Side-chain requirements of a minibinder against ferrous iron transport protein A

The starting design is a 90-residue minibinder that is modelled with a four-stranded sheet lying against its target, ferrous iron transport protein A from Flavobacterium. All structures described here are computed rather than measured, and so is each change in binding, which reflects how a predictive model judges that variant's interface.

The target sequence is: MSEYNASILKKGQSAQITDINIDEIPLKLIEMGCLPGNDIELIQIAPMGDPLFFNVNDSKVAIRKKTASAIYINQESIK

The starting binder sequence is: DEELRKELLEKFKKALSEILKKYGLKPPEKYEIKSSVFAVVIAEDGSKVYVFTAFNPETKDEVFGEFFAGQPLRVWLVQPGKEPIEYKIQ

Predicted starting complex, target first:
């Protein structure tokens, strides 16, 4: 569901990816493992709130908050 | 690049000490220091950003540093309920 996406995670939280909006996700991010079934963890937030720093399937990536909103997550998997 | 990360970490630690003294905050020993390297996906050219944090679990004060290639190391003081303050490194 669109309201449950990576941009709503708090620092230190992780969740399982359920879907991605393929039109909004750079191919590089998909190649690094941003796919359904993999985990995503918010490691850090830049001081002005953007970009966000994630661990996605063992890869550390910096992405814009808008891009993170296109990565959908399982609400029940948030830990 | 481990040599670059170590050089940047030392610059960050120096800035951390200066910030803590300037704002009358707890000494560096109270902070948990971390460093990480992230791929900058929006650039799609293999660019990296080095991120440094120092976090005081008692006060929740944080000092945040970031380094993009071709840019100077930037450092901020981030405190609960306050706007971030950028510290200009000399």
């Amino acid at each position: 569901m669109s309201e449950y996406n990576a941009s709503i995670l708090k620092k230190g939280q992780s969740a399982q990816i359920t879907d991605i909006n393929i039109d909004e996700i750079p191919l590089k991010l998909i190649e690094m493992g941003c796919l359904p079934g993999n985990d995503i963890e918010l490691i850090q937030i830049a001081p002005m709130g953007d970009p966000l720093f994630f661990n996605v399937n063992d890869s550390k990536v910096a992405i814009r908050k808008k891009t993170a909103s296109a990565i959908y997550i399982n609400q029940e998997s948030i830990k | 690049d481990e040599e670059l990360r170590k050089e940047l970490l030392e610059k960050f630690k120096k800035a951390l000490s200066e910030i803590l003294k300037k704002y009358g905050l707890k000494p560096p020993e109270k902070y948990e220091i971390k460093s990480s390297v992230f791929a900058v996906v929006i650039a799609e050219d293999g660019s990296k950003v080095y991120v440094f944090t120092a976090f005081n679990p008692e006060t929740k004060d944080e000092v945040f540093g970031e380094f993009f290639a071709g840019q100077p190391l930037r450092v901020w003081l981030v405190q609960p309920g306050k706007e971030p303050i950028e510290y200009k490194i000399q």

The binder's first strand pairs with a target strand through backbone hydrogen bonds from A39 to the target's K60 and A62. On one side of this pairing, binder F38 rests among the target's I43, F53, K60 and V61, while on the other, binder V41 reaches toward a target helix. From the second strand, V49 and V51 meet the target's F53, and T53 meets its Q44. Farther across the sheet, binder F64, W76, V78 and P84 gather around the target's P47, and binder E62 forms a salt bridge with target K11. Mutations always refer to the binder, and each trial is built on and compared with the best design so far.

The first trial makes A39D, replacing the alanine whose backbone bonds to the target's K60 and A62. The predicted consequence for complex formation is no real difference. The aspartate preserves the strand pairing and adds a contact with target M32. Because the pairing uses main-chain atoms, it can plausibly survive a change of side chain. The starting design is retained.

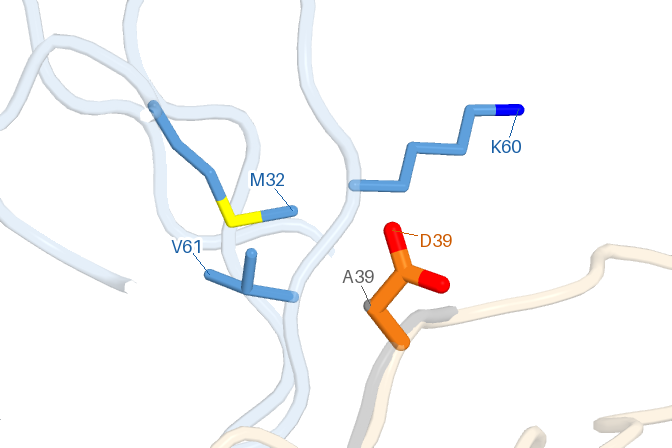
A39D beside the target's M32, K60 and V61, with the old side chain in gray, the new one in orange and target residues in blue. The close-ups each come from a single predicted structure, whose polar contacts are dashed; the description keeps to bonds found in a majority of the models.

The second trial, F64Y, adds a hydroxyl to the ring that lies against the target's Q44, A46, P47 and F53. With this mutation, the binder is predicted to grip the target about as well as before. Tyrosine meets the same residues, which suggests that the ring does the work and the hydroxyl is simply accommodated. The mutation is not adopted.

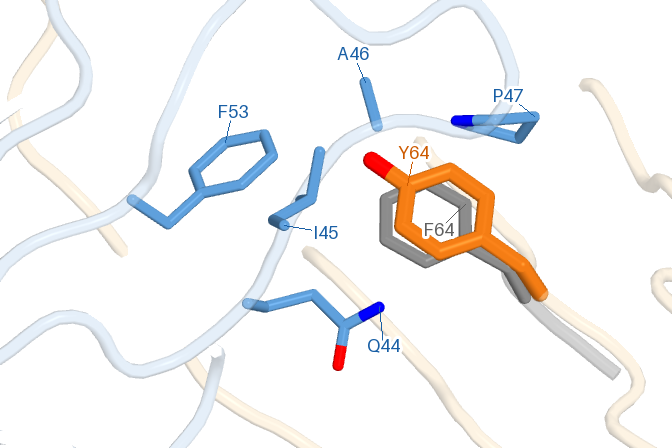
F64Y with the target's Q44, I45, A46, P47 and F53.

The third trial combines A39K, in the paired strand, with T53F, at the threonine touching target Q44. The computed verdict on binding is a loss. K39 keeps the backbone bonds and reaches target M32, much as aspartate did, and the new phenylalanine still touches Q44. These contacts do not explain the decline. A positive charge near target K60 or excess bulk beside Q44 could be responsible, but the two cannot be separated, and both mutations are dropped.

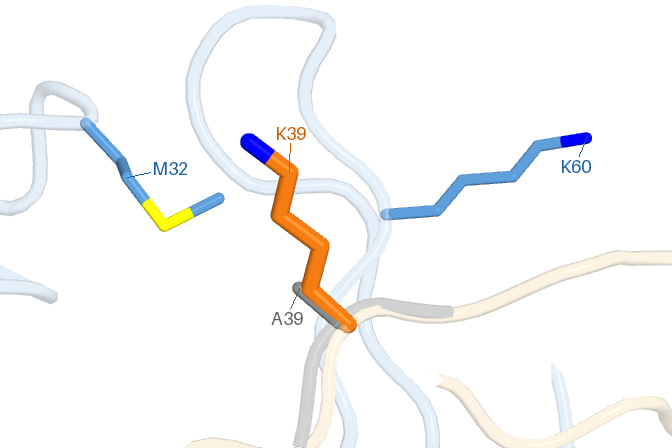
A39K with the target's M32 and K60.

The fourth trial makes F38L and F64L, exchanging both the ring near the target's I43 and V61 and the ring near its P47 for leucine. Their effect is to reduce predicted binding sharply. The model no longer places the binder on the target with any confidence, so new contacts cannot be described. Leucine is hydrophobic but lacks a broad, flat face, and at least one of these sites probably needs such a surface. Both phenylalanines stay.

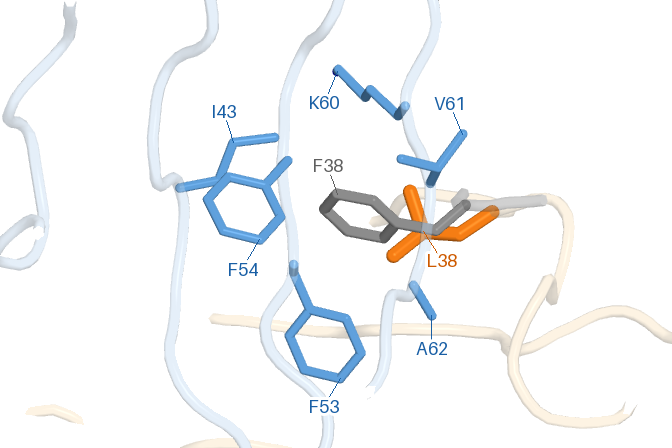
F38L with the target's I43, F53, F54, K60, V61 and A62.

The fifth trial, V41A, shortens a loop residue that touches the target's P26, K28, L29, V61 and I63. The consequence for complex formation is a predicted gain. Alanine keeps only L29 and I63 as packing partners, but its backbone now hydrogen bonds to that of target A62. The branched valine may have held the chains apart, so that removing it lets the strand pairing extend. V41A enters the best design so far.

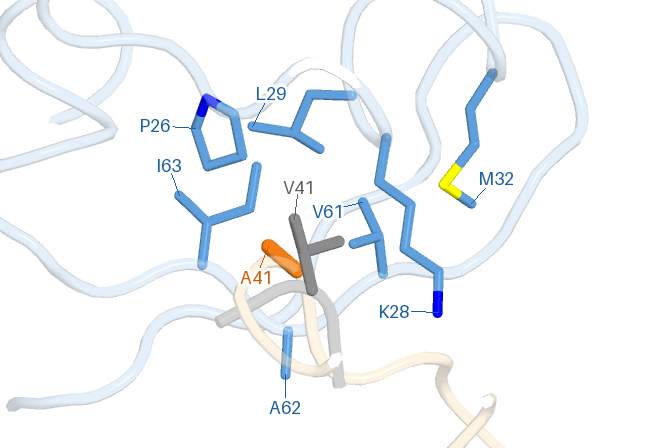
V41A among the target's P26, K28, L29, M32, V61, A62 and I63.

The sixth trial pairs S36G, at a serine that only grazes target K60, with A41S, at the alanine now set against the target's L29 and I63. The binder's modelled grip is about the same. G36 has no lasting contact, while S41 keeps the alanine's interactions and adds a side-chain hydrogen bond to the backbone of target A62. Serine seems small enough for the site, although its extra bond brings no net benefit in this combination. Neither mutation is kept.

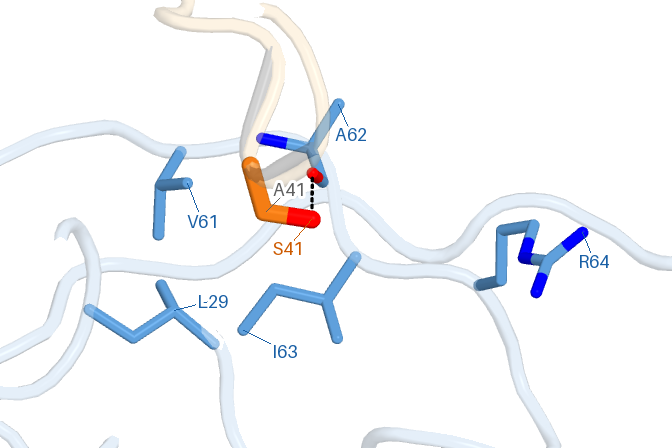
A41S with the target's L29, V61, A62, I63 and R64.

The seventh trial, F38W, enlarges the ring held by the target's I43, F53, K60 and V61. The prediction for binding is a loss. Tryptophan retains those neighbours and also reaches target F54, but binder T53 loses touch with target Q44. The larger ring may prop the adjacent strand away from the surface, so a longer list of partners need not mean a better fit. F38 remains.

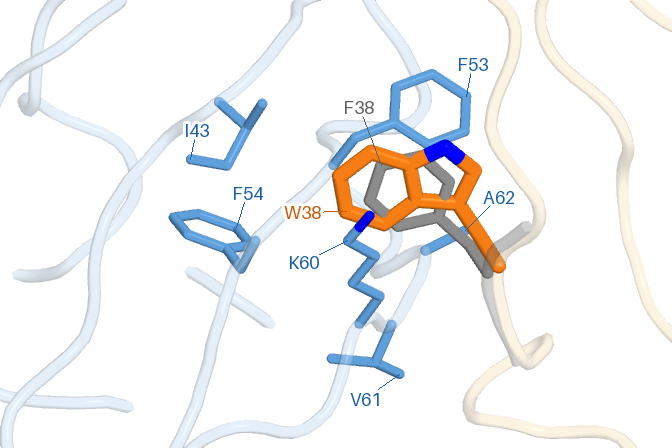
F38W with the target's I43, F53, F54, K60, V61 and A62.

The eighth trial, F38K, puts a flexible, charged side chain in place of the same ring. What this does in the model is weaken binding severely. The lysine merely brushes target K60, and the binder shifts: A39 loses its backbone bonds to K60 and A62, and A41 leaves L29 for the target's F53, K60 and V61. A positive charge is a poor match for a largely hydrophobic site bordered by another lysine, and the ring apparently helps hold the paired strands in register. The mutation is discarded.

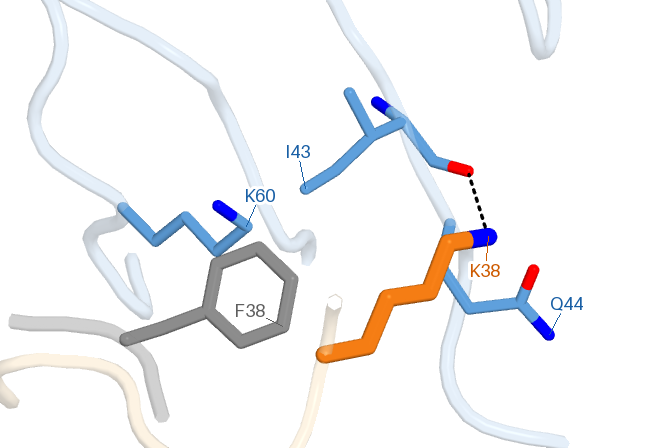
F38K with the target's I43, Q44 and K60, the old binder being superimposed on the new pose.

The ninth trial makes W76D on the fourth strand, where tryptophan lies against target P47. The expected consequence is poorer complex formation. Aspartate still touches P47, but binder P84 loses its contact with target M48. Proline rings stack well on aromatic faces, and a short carboxylate probably covers this nonpolar loop less effectively. W76 is retained.

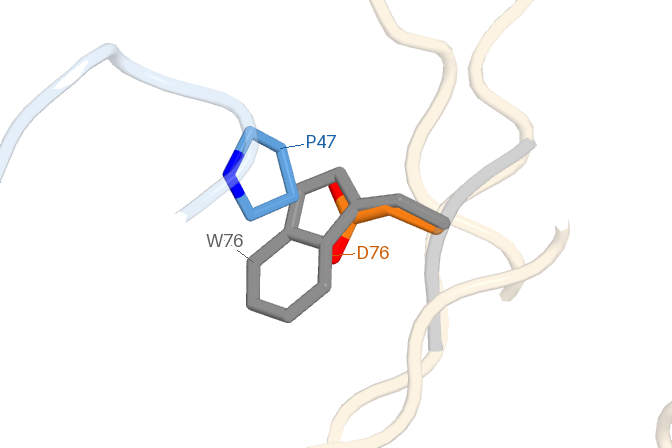
W76D beside the target's P47.

The tenth trial, F38Y, returns to the phenylalanine among the target's I43, F53, K60 and V61. With tyrosine there, the binder is expected to hold the target about equally well. The partners are unchanged, consistent with a site that suits a single six-membered ring and has room for a hydroxyl. The best design so far still carries V41A alone.

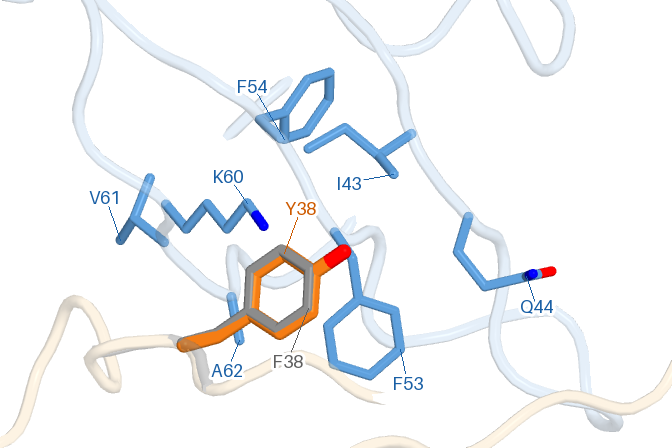
F38Y with the target's I43, Q44, F53, F54, K60, V61 and A62.

The eleventh trial joins G46D, at a loop glycine in marginal contact with target K28, to F64Y, at the ring beside the target's Q44, A46, P47 and F53. The computed result is a gain in binding. D46 makes no persistent contact, but the backbone of its neighbour D45 now hydrogen bonds to K28. Y64 keeps Q44, A46 and P47, though not F53 in this model. Since F64Y was neutral on the starting design, a change in the loop's shape or charge near K28 is a plausible cause, but G46D is not tested alone. Both mutations are carried forward.

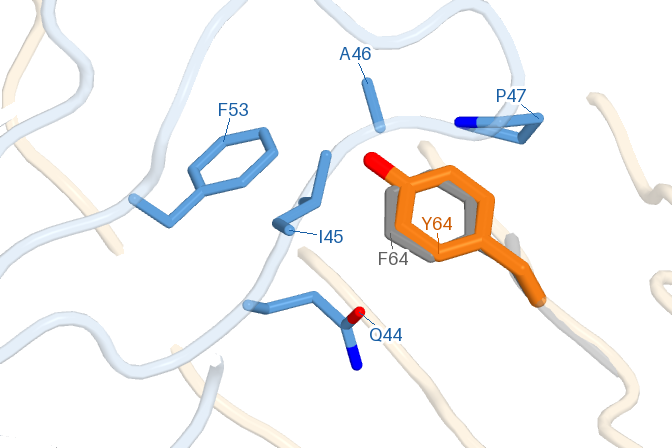
F64Y, made together with G46D, with the target's Q44, I45, A46, P47 and F53.

The twelfth trial, D45Y, replaces the aspartate whose backbone has just engaged target K28. Its effect is to lower predicted binding. Tyrosine finds no stable partner, the backbone bonds from binder V40 and A43 to K28 also disappear, and A41 parts from target I63. The aspartate may favor a loop shape that presents backbone oxygens to the lysine, or may attract it by charge. D45 stays.

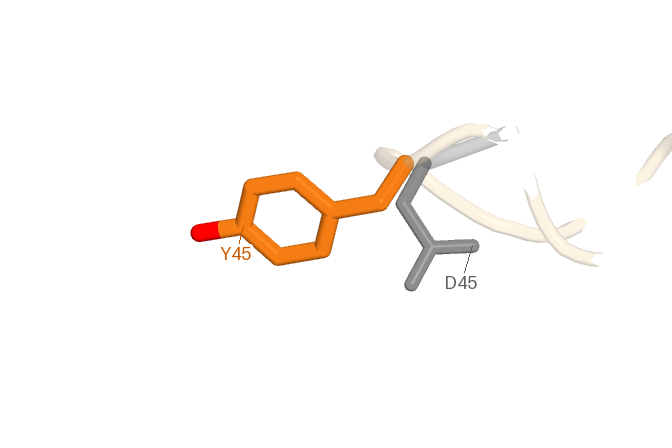
D45Y, with no target residue near enough to be drawn.

The thirteenth trial, I42Y, changes a loop residue whose only packing partner is target R64. The predicted consequence is more favorable complex formation. Tyrosine keeps R64 and also lies against the target's P51, A62 and I63. Its long, flat side chain appears to cover a surface that isoleucine could not reach, and aromatic rings are good partners for both proline and arginine. I42Y joins the best design so far.

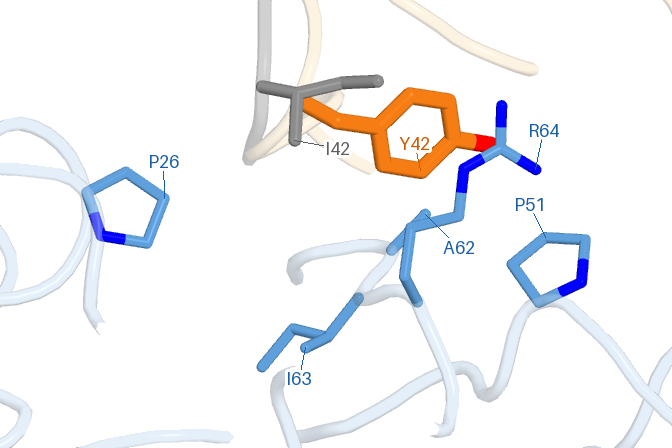
I42Y with the target's P26, P51, A62, I63 and R64.

The fourteenth trial repeats F38Y on this updated binder, where the ring still sits by the target's I43, F53, K60 and V61. The modelled grip is again about the same, as are the contacts. The two rings thus appear interchangeable in both backgrounds, and phenylalanine is kept.

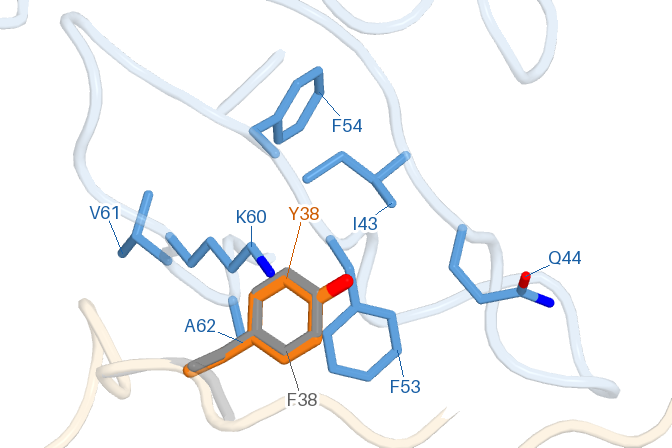
F38Y in the updated binder, with the target's I43, Q44, F53, F54, K60, V61 and A62.

The fifteenth trial combines S36D, at the serine skimming target K60, with E62P, at a glutamate that forms a salt bridge with target K11 and a hydrogen bond with Q44. The verdict is a loss of predicted binding. D36 gains a salt bridge to K60, but P62 holds no contact, and binder A41 separates from target I63. Proline removes the carboxylate and, lacking a backbone NH, tends to disrupt a strand. It is the likelier culprit, although neither mutation is isolated, and neither is kept.

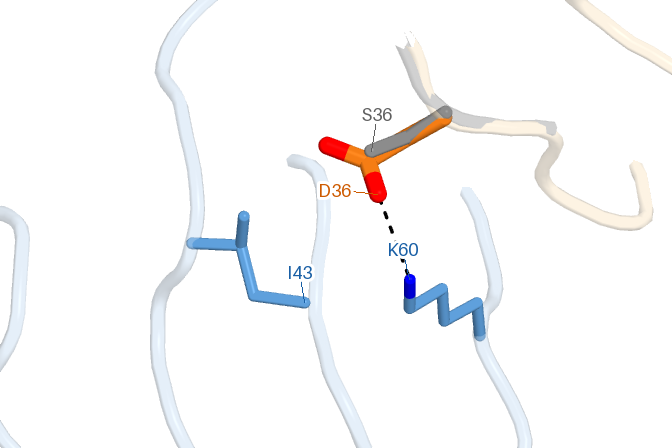
S36D with the target's I43 and K60.

The sixteenth trial, S36N, alters only that serine on the fringe of target K60. In the model, it leaves binding essentially as it was. Asparagine rests against K60 and hydrogen bonds to it, but a polar bond at the rim probably gains little over the bonds to water it replaces. S36 remains.

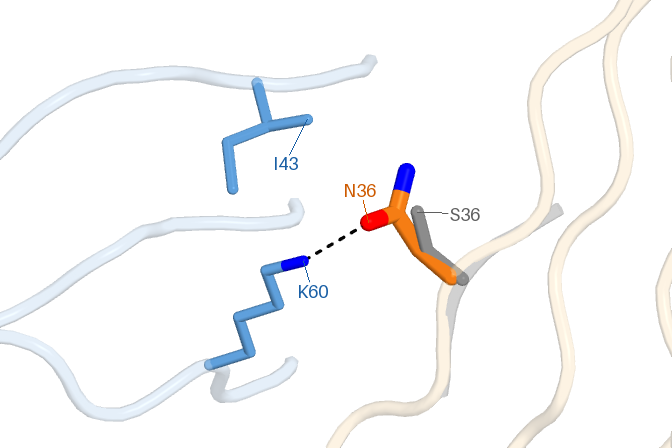
S36N with the target's I43 and K60.

The seventeenth trial makes Y42L, at the ring spanning the target's P51, A62, I63 and R64, together with D45Y, in the loop bonded to target K28. The predicted consequence for complex formation is a large loss. Leucine touches only R64, as isoleucine did. Y45 keeps its backbone bond to K28 this time, but binder A43 loses its own. D45Y was already unfavorable alone, and giving up the ring at position 42 probably compounds the damage. Both are rejected.

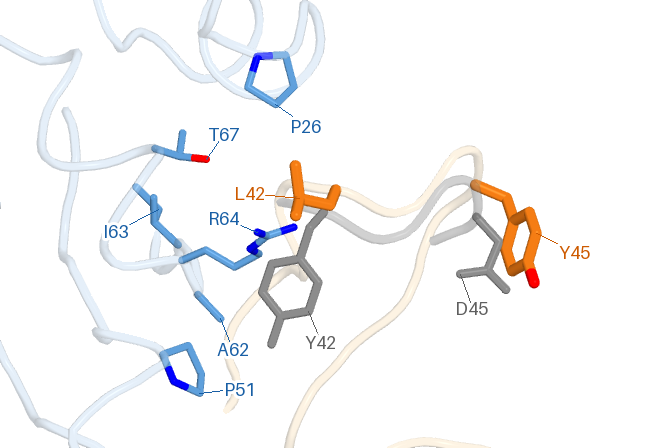
Y42L and D45Y with the target's P26, P51, A62, I63, R64 and T67.

The eighteenth trial pairs A43W, at an alanine whose backbone bonds to target K28, with W76M, at the ring against target P47. With these mutations, the binder is predicted to grip less well. W43 retains the backbone bond without adding packing, M76 touches both P47 and M48, and binder A41 loses target I63. Either bulk in the loop or the missing aromatic face could account for the result, so the blame cannot be assigned. Neither is adopted.

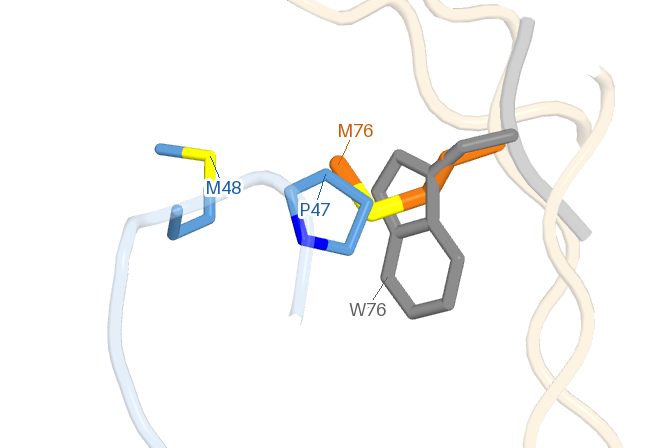
W76M with the target's P47 and M48.

The nineteenth trial, Y64N, replaces the ring that, in the best design so far, meets the target's Q44, A46, P47 and F53. The computed outcome is a steep fall in binding. Asparagine maintains no contact, and the disturbance spreads: binder A41 loses target I63, and Y42 loses P51 and A62. With phenylalanine and tyrosine both serving here, the aromatic ring appears to help seat the whole sheet. Y64 is retained.

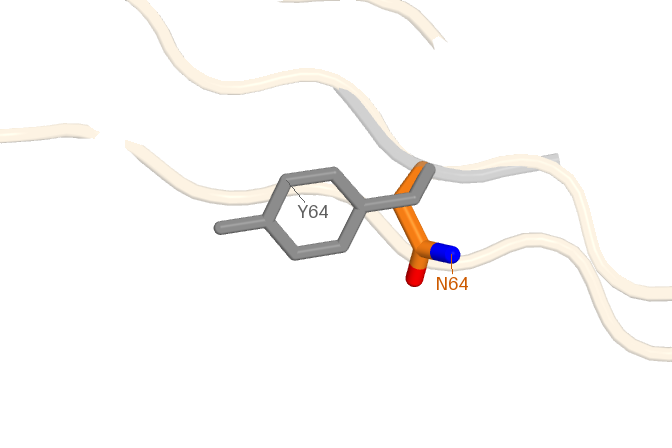
Y64N, with the old binder superimposed on the new pose and no target residue near enough to be drawn.

The best design overall therefore carries V41A, I42Y, G46D and F64Y. It is predicted to bind far better than the starting design, and its interface is modelled with confidence.

Its sequence is: DEELRKELLEKFKKALSEILKKYGLKPPEKYEIKSSVFAVAYAEDDSKVYVFTAFNPETKDEVYGEFFAGQPLRVWLVQPGKEPIEYKIQ

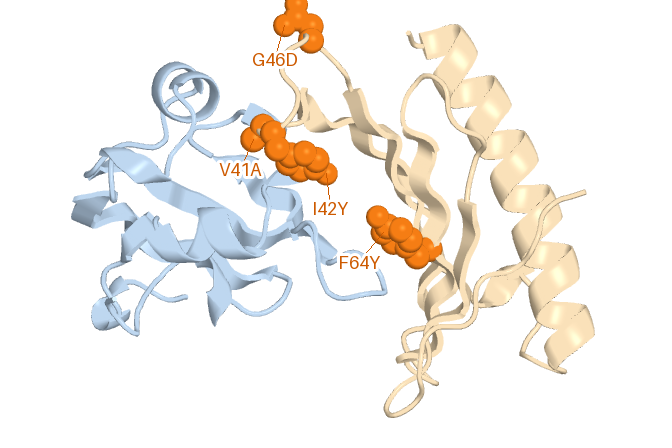
The final complex, with the target in pale blue, the binder in pale orange and the side chains that differ from the start as orange spheres.

The predictions favor a binder that pairs its backbone with the target's K60 and A62 and supports that pairing with aromatic rings. Binder positions 38 and 64 each suit phenylalanine or tyrosine, the former beside the target's I43, F53 and V61 and the latter beside its Q44, A46 and P47. Tyrosine at 42 covers the target's P51 and R64, and tryptophan is the preferred residue among those tried at 76, against P47. Position 41 is best kept small, as alanine or perhaps serine, apparently so that the backbone can approach target A62. The following loop does best with aspartate at 45, accompanied in the best design by aspartate at 46, and with its backbone bonded to target K28. Glutamate at 62, facing the target's K11 and Q44, is probably worth preserving.

The predictions weigh against lysine or tryptophan at 38, leucine at both 38 and 64, small polar residues at 64 or 76, tyrosine at 45 and, less certainly, proline at 62. Added contacts from positions 36 and 39 bring no evident reward, so the modelled interface seems to depend chiefly on well-fitted rings and a close approach of the two backbones.